Side-chain substitutions in a minibinder designed against TsaE

TsaE is a bacterial protein involved in making the tRNA modification threonylcarbamoyladenosine, and the target here came from a Gammaproteobacteria bacterium. The site lay mainly on its β-strands, spanning V5 to F10 and R126 to F141, with D16 on a neighboring helix.

Target sequence: MAEQVKHAFFLADEEDTLAIGRAYAQCLKAPLVIFLEGDLGAGKTTFVRGVLQGLGASDIVVSPTYTLVEEYSTDDFVIHHLDLYRLTKPQDLEGLGFRDRVGQESVVFIEWPERAQSHLPEPDHRIQLSYRDEGRTLLIFSEGNSELDIVLR

Starting 71-residue minibinder: NEEELQKELHKLYKALKKGEDPSEAVRALFEVIFGEPPSDEQAKEIIKKIKEAKKRSGFNIYQIMEEVYNQ

The predicted pose of the binder on its target:
Amino acid sequence: MAEQVKHAFFLADEEDTLAIGRAYAQCLKAPLVIFLEGDLGAGKTTFVRGVLQGLGASDIVVSPTYTLVEEYSTDDFVIHHLDLYRLTKPQDLEGLGFRDRVGQESVVFIEWPERAQSHLPEPDHRIQLSYRDEGRTLLIFSEGNSELDIVLR
Amino acid sequence: NEEELQKELHKLYKALKKGEDPSEAVRALFEVIFGEPPSDEQAKEIIKKIKEAKKRSGFNIYQIMEEVYNQ
């Protein structure tokens, strides 16, 4: 019920963001809804790219900033990657087929969830990326009893 | 408070990158996460674990603090 911080990583560069994404991928089970929060350039799309690398996806990962939605098939489930930055109205979320994308075989990553948060389900994980002069951090919040064991190496 | 958590996390990261004494930042971040300050022994153990973890690429500061908190 109550959300807790579960992980807090210091990230030196983009490769660290990719590596966390690859490790996080090993914890994924459908269904999941994941919010990706953070300012532009904080590494949200890079994190998703890392996740897809960890799942062995062969497709070129394309930022969904303009298309709003990208979809990737994996052996175990479908990844939906939404970027709501350019969402005009929260109600337009339905036009993206959002309800059909949230299902038993789906893992949904949502960038800029605050643009439609009242129209979104509660996330299973919230991932906050922050970038300042000294570098990047990545926080993962989930419910206290969630199994989320991220191992680097 | 999430903003406070991010702020204290970045303060610790800055101290570590500059090679400065991380003690104050460690104590502040611990208190934000767990709602209470660490003991002197906990702070020393956290700093020791940070030094070991820095020898590797990327590390999970929350995991380090949680391990010490639950001892």

The binder's first helix lay across these strands, while its residues 59 to 62 ran alongside the target's N-terminal strand. Every structure and every effect on binding described here was predicted computationally, and none was measured. Each variant was built on and compared with the current lead, initially the starting design.

The binder substitution L9A was predicted to diminish binding greatly. The leucine had rested against target A8, F10, T137 and L139, and the variant could not be placed with confidence. Alanine was probably too small to fill this largely nonpolar patch.

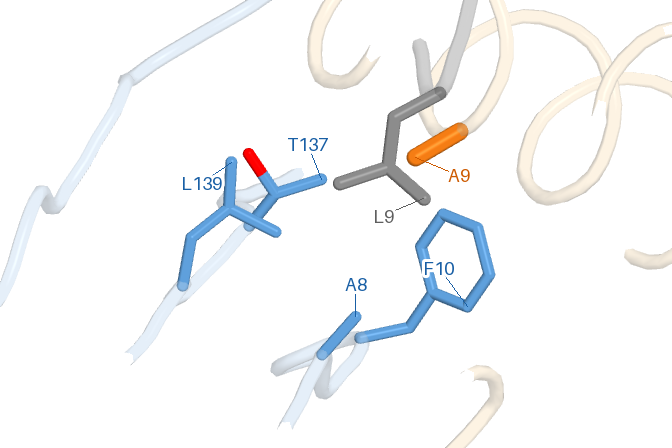
L9A beside target A8, F10, T137 and L139, with the old side chain gray, the new one orange and target residues blue. Each close-up shows one of several predicted models, with close polar atoms joined by dashes; some don't hold up in repeat predictions, and the text doesn't count them.

N60L, in the binder loop preceding helix 4, was strongly disfavored by the calculation. The asparagine had hydrogen-bonded to target H7 and the backbone of A8 while touching F9. No reliable pose emerged with leucine, whose side chain cannot form hydrogen bonds, suggesting that this position needed a polar group.

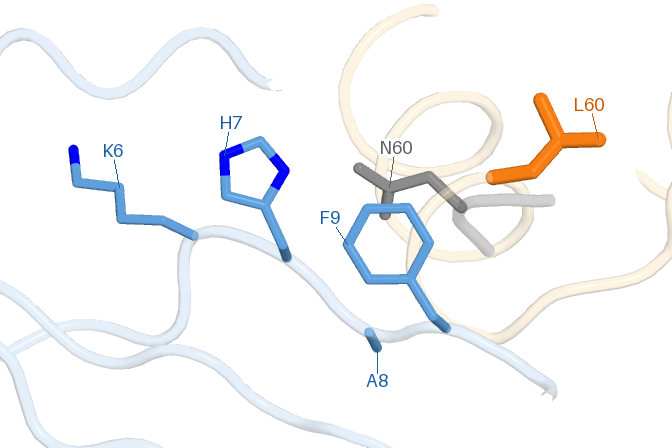
N60L, overlaid on the lead's pose, near target K6, H7, A8 and F9.

I61F, in binder helix 4, was expected to hurt binding. Phenylalanine preserved the backbone hydrogen bond to target A8 and the packing against F10, but no longer packed against A8, while binder I33 gained contact with target V5. The ring may have been too bulky to sit well beside the strand.

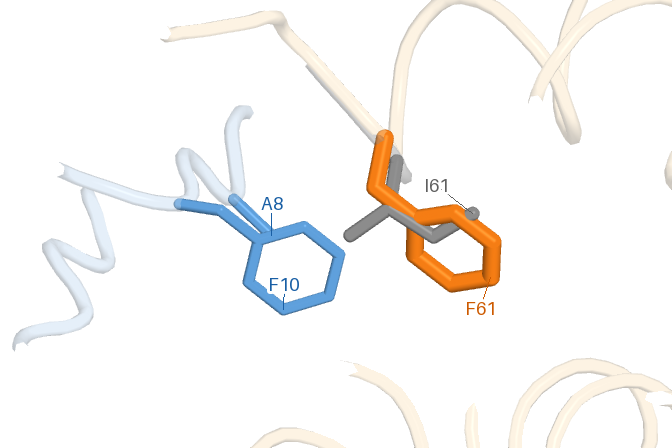
I61F with target A8 and F10.

The pair L9Y and Y62V was far inferior by the score and yielded no dependable pose. It put a large, polar-tipped ring in place of the binder's L9 and removed the helix 4 tyrosine that had covered target V5 to A8 and hydrogen-bonded to the V5 backbone. Either change could have been responsible.

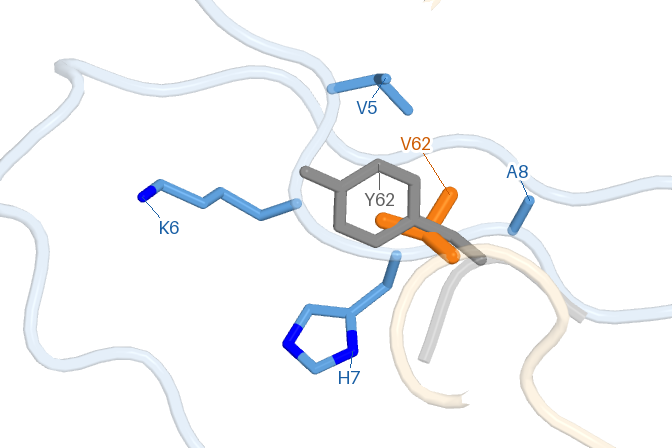
Y62V with target V5, K6, H7 and A8.

For F59R with I61V, the predicted effect was about neutral. Both new binder residues still touched target F10, although position 59 lost its backbone hydrogen bond to F10 and position 61 its packing against A8. Since valine gave up the same contact as phenylalanine had, that loss alone seemed a poor explanation for I61F. The starting design remained the current lead.

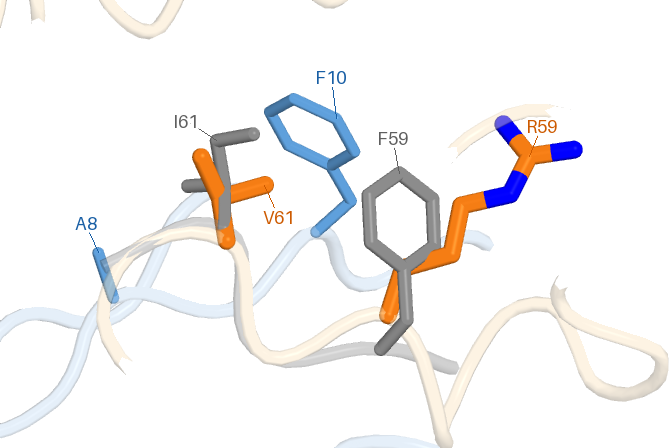
F59R and I61V with target A8 and F10.

N60D was predicted to boost binding greatly, and this variant became the current lead. Aspartate made the same contacts as asparagine, hydrogen-bonding to target H7 and the A8 backbone and packing against H7 and F9, so the contacts did not explain the gain. A carboxylate of similar size may simply have accepted those hydrogen bonds more strongly, which would also fit the result with leucine.

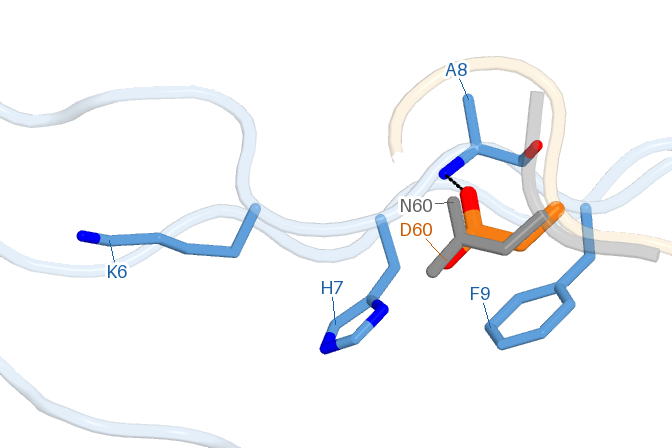
N60D with target K6, H7, A8 and F9.

The predicted effect of L9F was negative. The ring retained contact with target F10, T137 and L139 and also reached A8. However, binder L5 lost touch with target L139, and binder H10 lost its hydrogen bond to target S130 and its packing against T137. The larger side chain apparently disturbed the seating of its neighbors on the helix.

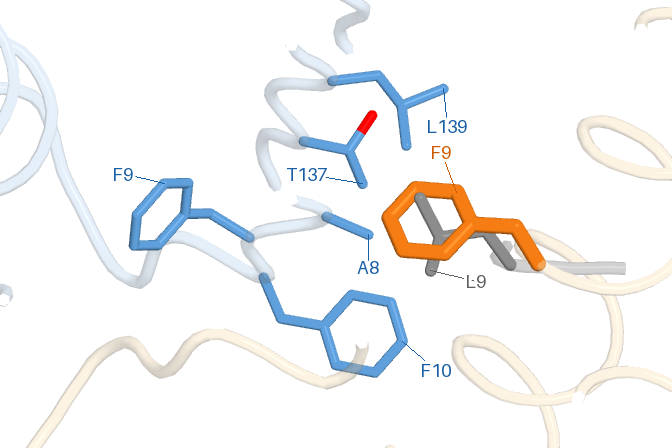
L9F with target A8, F9, F10, T137 and L139.

H10N together with K14R, both on binder helix 1, was disfavored by the calculation. The histidine had hydrogen-bonded to target S130 and T137 and packed against R132 and T137, whereas asparagine made only a hydrogen bond to R132. Arginine formed a salt bridge with target E134, which lysine had merely touched. The lost histidine contacts plausibly outweighed that bridge, though neither substitution was tested alone.

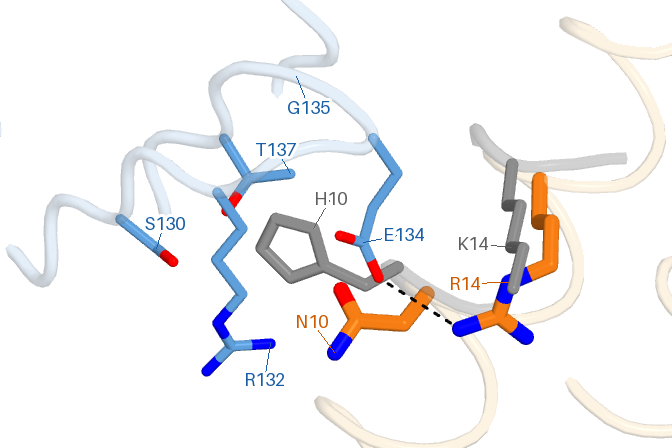
H10N and K14R with target S130, R132, E134, G135 and T137.

The combination of E2D and G58R was expected to help, and it was carried forward with N60D as the current lead. At the start of binder helix 1, the shorter aspartate kept the salt bridge to target R126 and the hydrogen bond to Q128. It gave up contact with target F141 and no longer lay near the like charge of E3, though it remained close to E37. In the loop, arginine replaced glycine's backbone hydrogen bond to target D16 with a salt bridge and packed against D16 and A19, while binder S57 and F59 each lost a hydrogen bond. Reduced repulsion and the new charge pair were both plausible contributors, but their shares could not be separated.

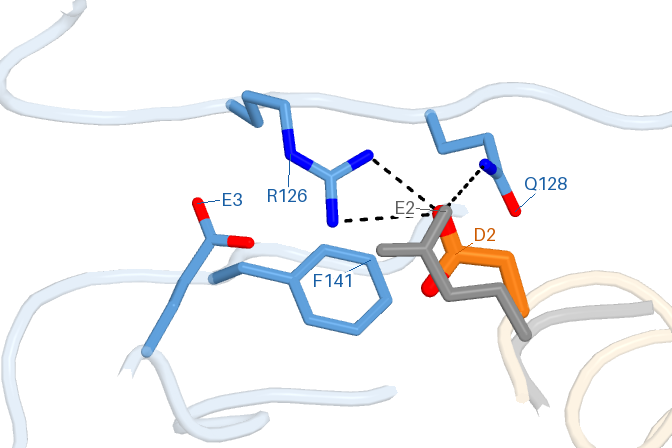
E2D with target E3, R126, Q128 and F141.

A15V with R58L was far inferior by the score, and no trustworthy pose was obtained. Binder A15, in helix 1, had made no consistent contact with the target, whereas R58 had paired with target D16. Suspicion therefore fell on the loop substitution, although this variant could not establish the cause.

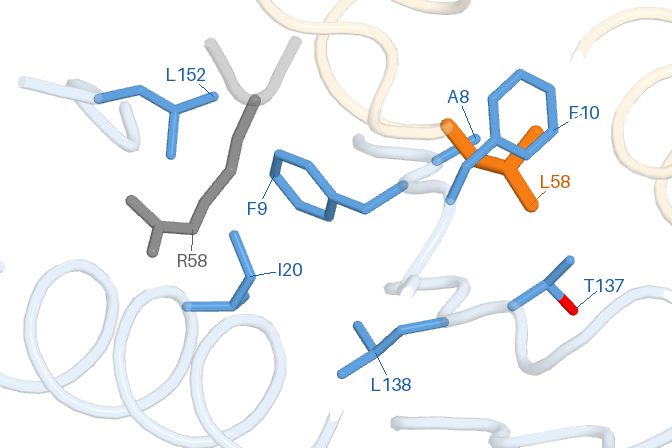
R58L, overlaid on the lead's pose, with target residues including F9, F10, I20 and L152.

R58L alone was expected to hurt binding severely, so it was sufficient to account for the preceding result. Again the binder could not be positioned confidently. Loss of the salt bridge was probably only part of the reason, since earlier leads had bound in the model with glycine here. Both glycine and arginine had offered target D16 a polar partner, and a branched hydrocarbon may have suited that acidic surface or the loop's shape poorly.

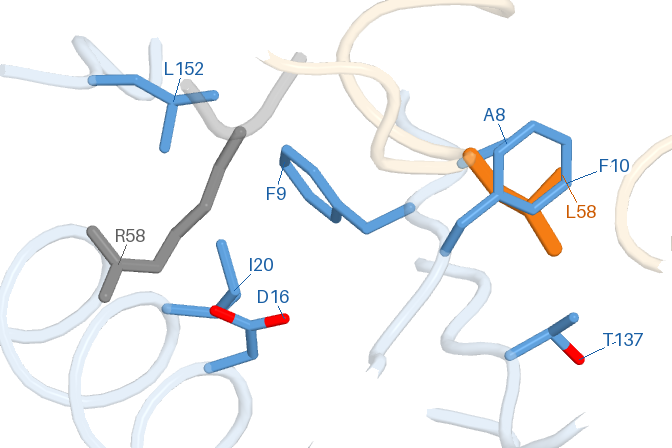
R58L, overlaid on the lead's pose, with target residues including F9, F10, D16 and I20.

For L5K with Q6T, the predicted effect was strongly negative, and the pose became uncertain. Binder L5 had packed against target V5, L139 and F141, a hydrophobic patch ill suited to a charge. Binder Q6 had hydrogen-bonded to target Q128 and T137, which the shorter threonine might not reach. The damage could not be assigned to one substitution.

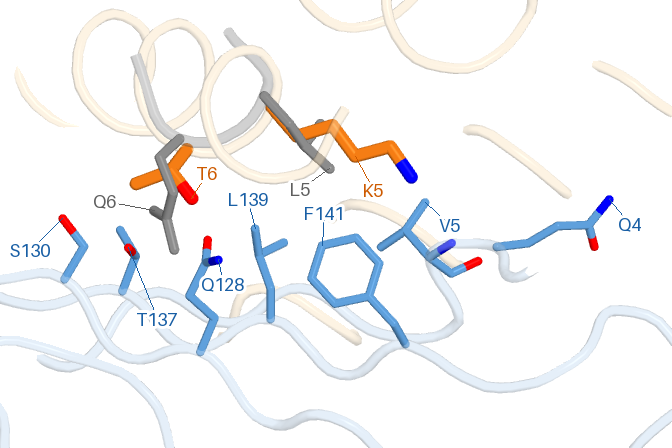
L5K and Q6T, overlaid on the lead's pose, with target residues including V5, Q128, T137, L139 and F141.

L29F, in binder helix 2, left predicted binding essentially unchanged and was not retained. The leucine had no lasting target contact, and phenylalanine only grazed target A8. Small gains at binder H10 and Y62 came with small losses at L5 and I33, consistent with a position at the margin of the interface.

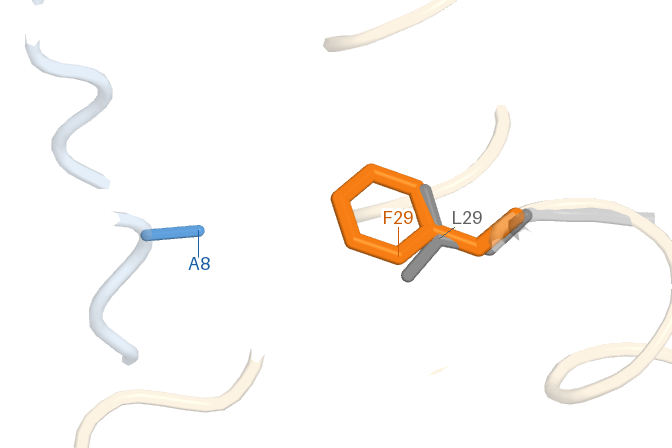
L29F with target A8.

L9F combined with R58L was heavily disfavored by the calculation and gave no credible pose. It enlarged the binder side chain facing target F10 and L139 and removed the salt bridge to D16. Each substitution had already been unfavorable separately, and there was no sign that one compensated for the other.

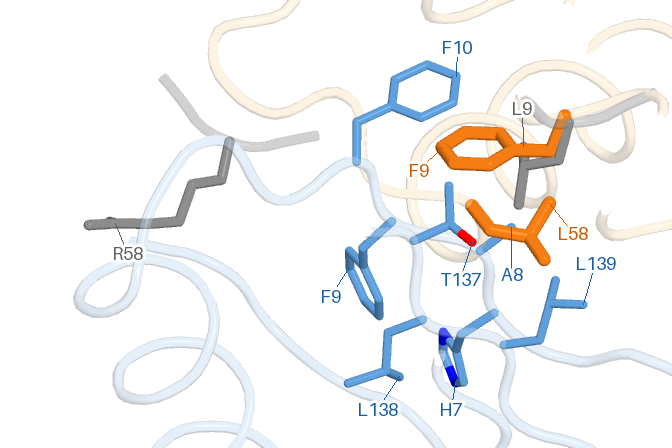
L9F and R58L, overlaid on the lead's pose, with target residues including A8, F10, T137 and L139.

L9F alone, now on the lead carrying D2 and R58, was predicted to diminish binding sharply, a larger penalty than before. The ring kept all of leucine's partners and added target F9. Yet binder L5 again lost target L139, binder I61 lost its packing on A8, and binder Y13 lost a hydrogen bond to the A12 backbone. The extra bulk seemed to win a local contact at the expense of the surrounding fit.

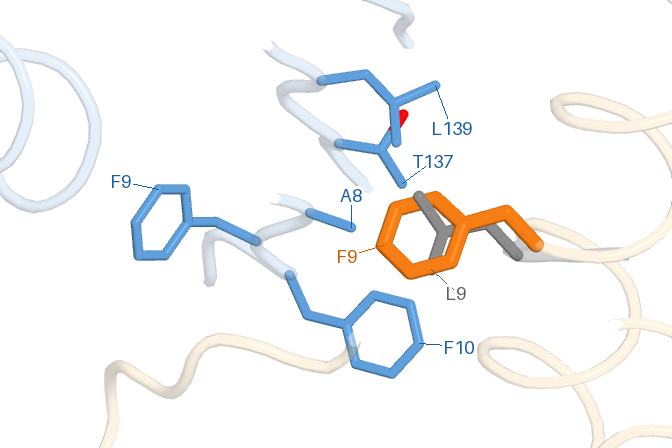
L9F with target A8, F9, F10, T137 and L139.

S39T had no appreciable predicted effect and was not adopted. Neither serine nor threonine in this binder loop made a persistent contact with the target. A hydrogen bond appeared between binder H10 and the backbone of target S130, but the distant substitution offered no direct explanation for it.

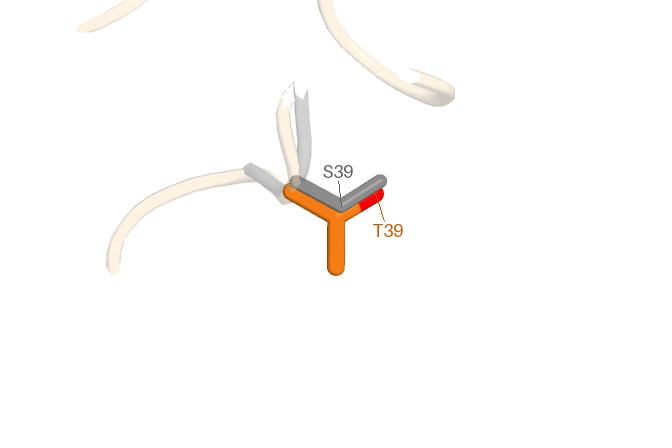
S39T, with no target residue near enough to be drawn.

The best design overall therefore carried E2D, G58R and N60D. It was far superior to the starting design by the score, and its interface was predicted with confidence.

Final sequence: NDEELQKELHKLYKALKKGEDPSEAVRALFEVIFGEPPSDEQAKEIIKKIKEAKKRSRFDIYQIMEEVYNQ

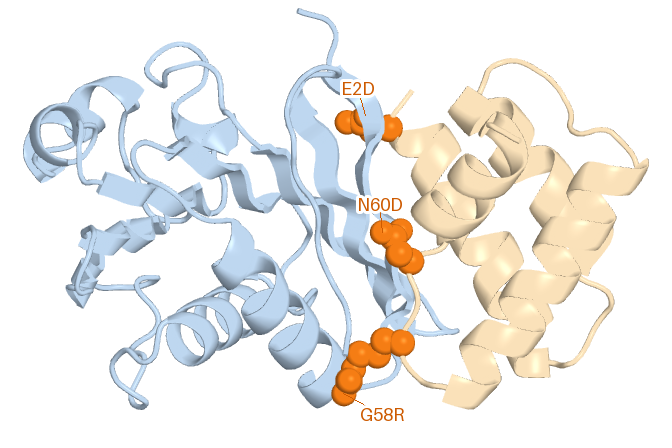
The whole final complex, with the target pale blue, the binder pale orange and the side chains that differ from the start as orange spheres.

Taken together, the predictions favored a closely fitted hydrophobic center surrounded by polar partners. Leucines at binder positions 5 and 9 covered the target surface formed by V5, A8, F10, L139 and F141, and leucine at 9 was preferred to both smaller and aromatic replacements. Along the target's N-terminal strand, the calculation favored aspartate at binder position 60 to hydrogen-bond with H7 and the A8 backbone, followed by a modest aliphatic residue at 61. On less direct evidence from paired substitutions, it supported keeping binder Q6 and H10 for hydrogen bonds to target Q128, S130 and T137, Y62 against the strand, and a short acid at position 2 facing target R126. Arginine at binder position 58 suited target D16, while positions 29 and 39 tolerated the changes tried. The predictions argued against leucine at the polar loop positions 58 and 60, and against aromatic bulk at 9 or 61.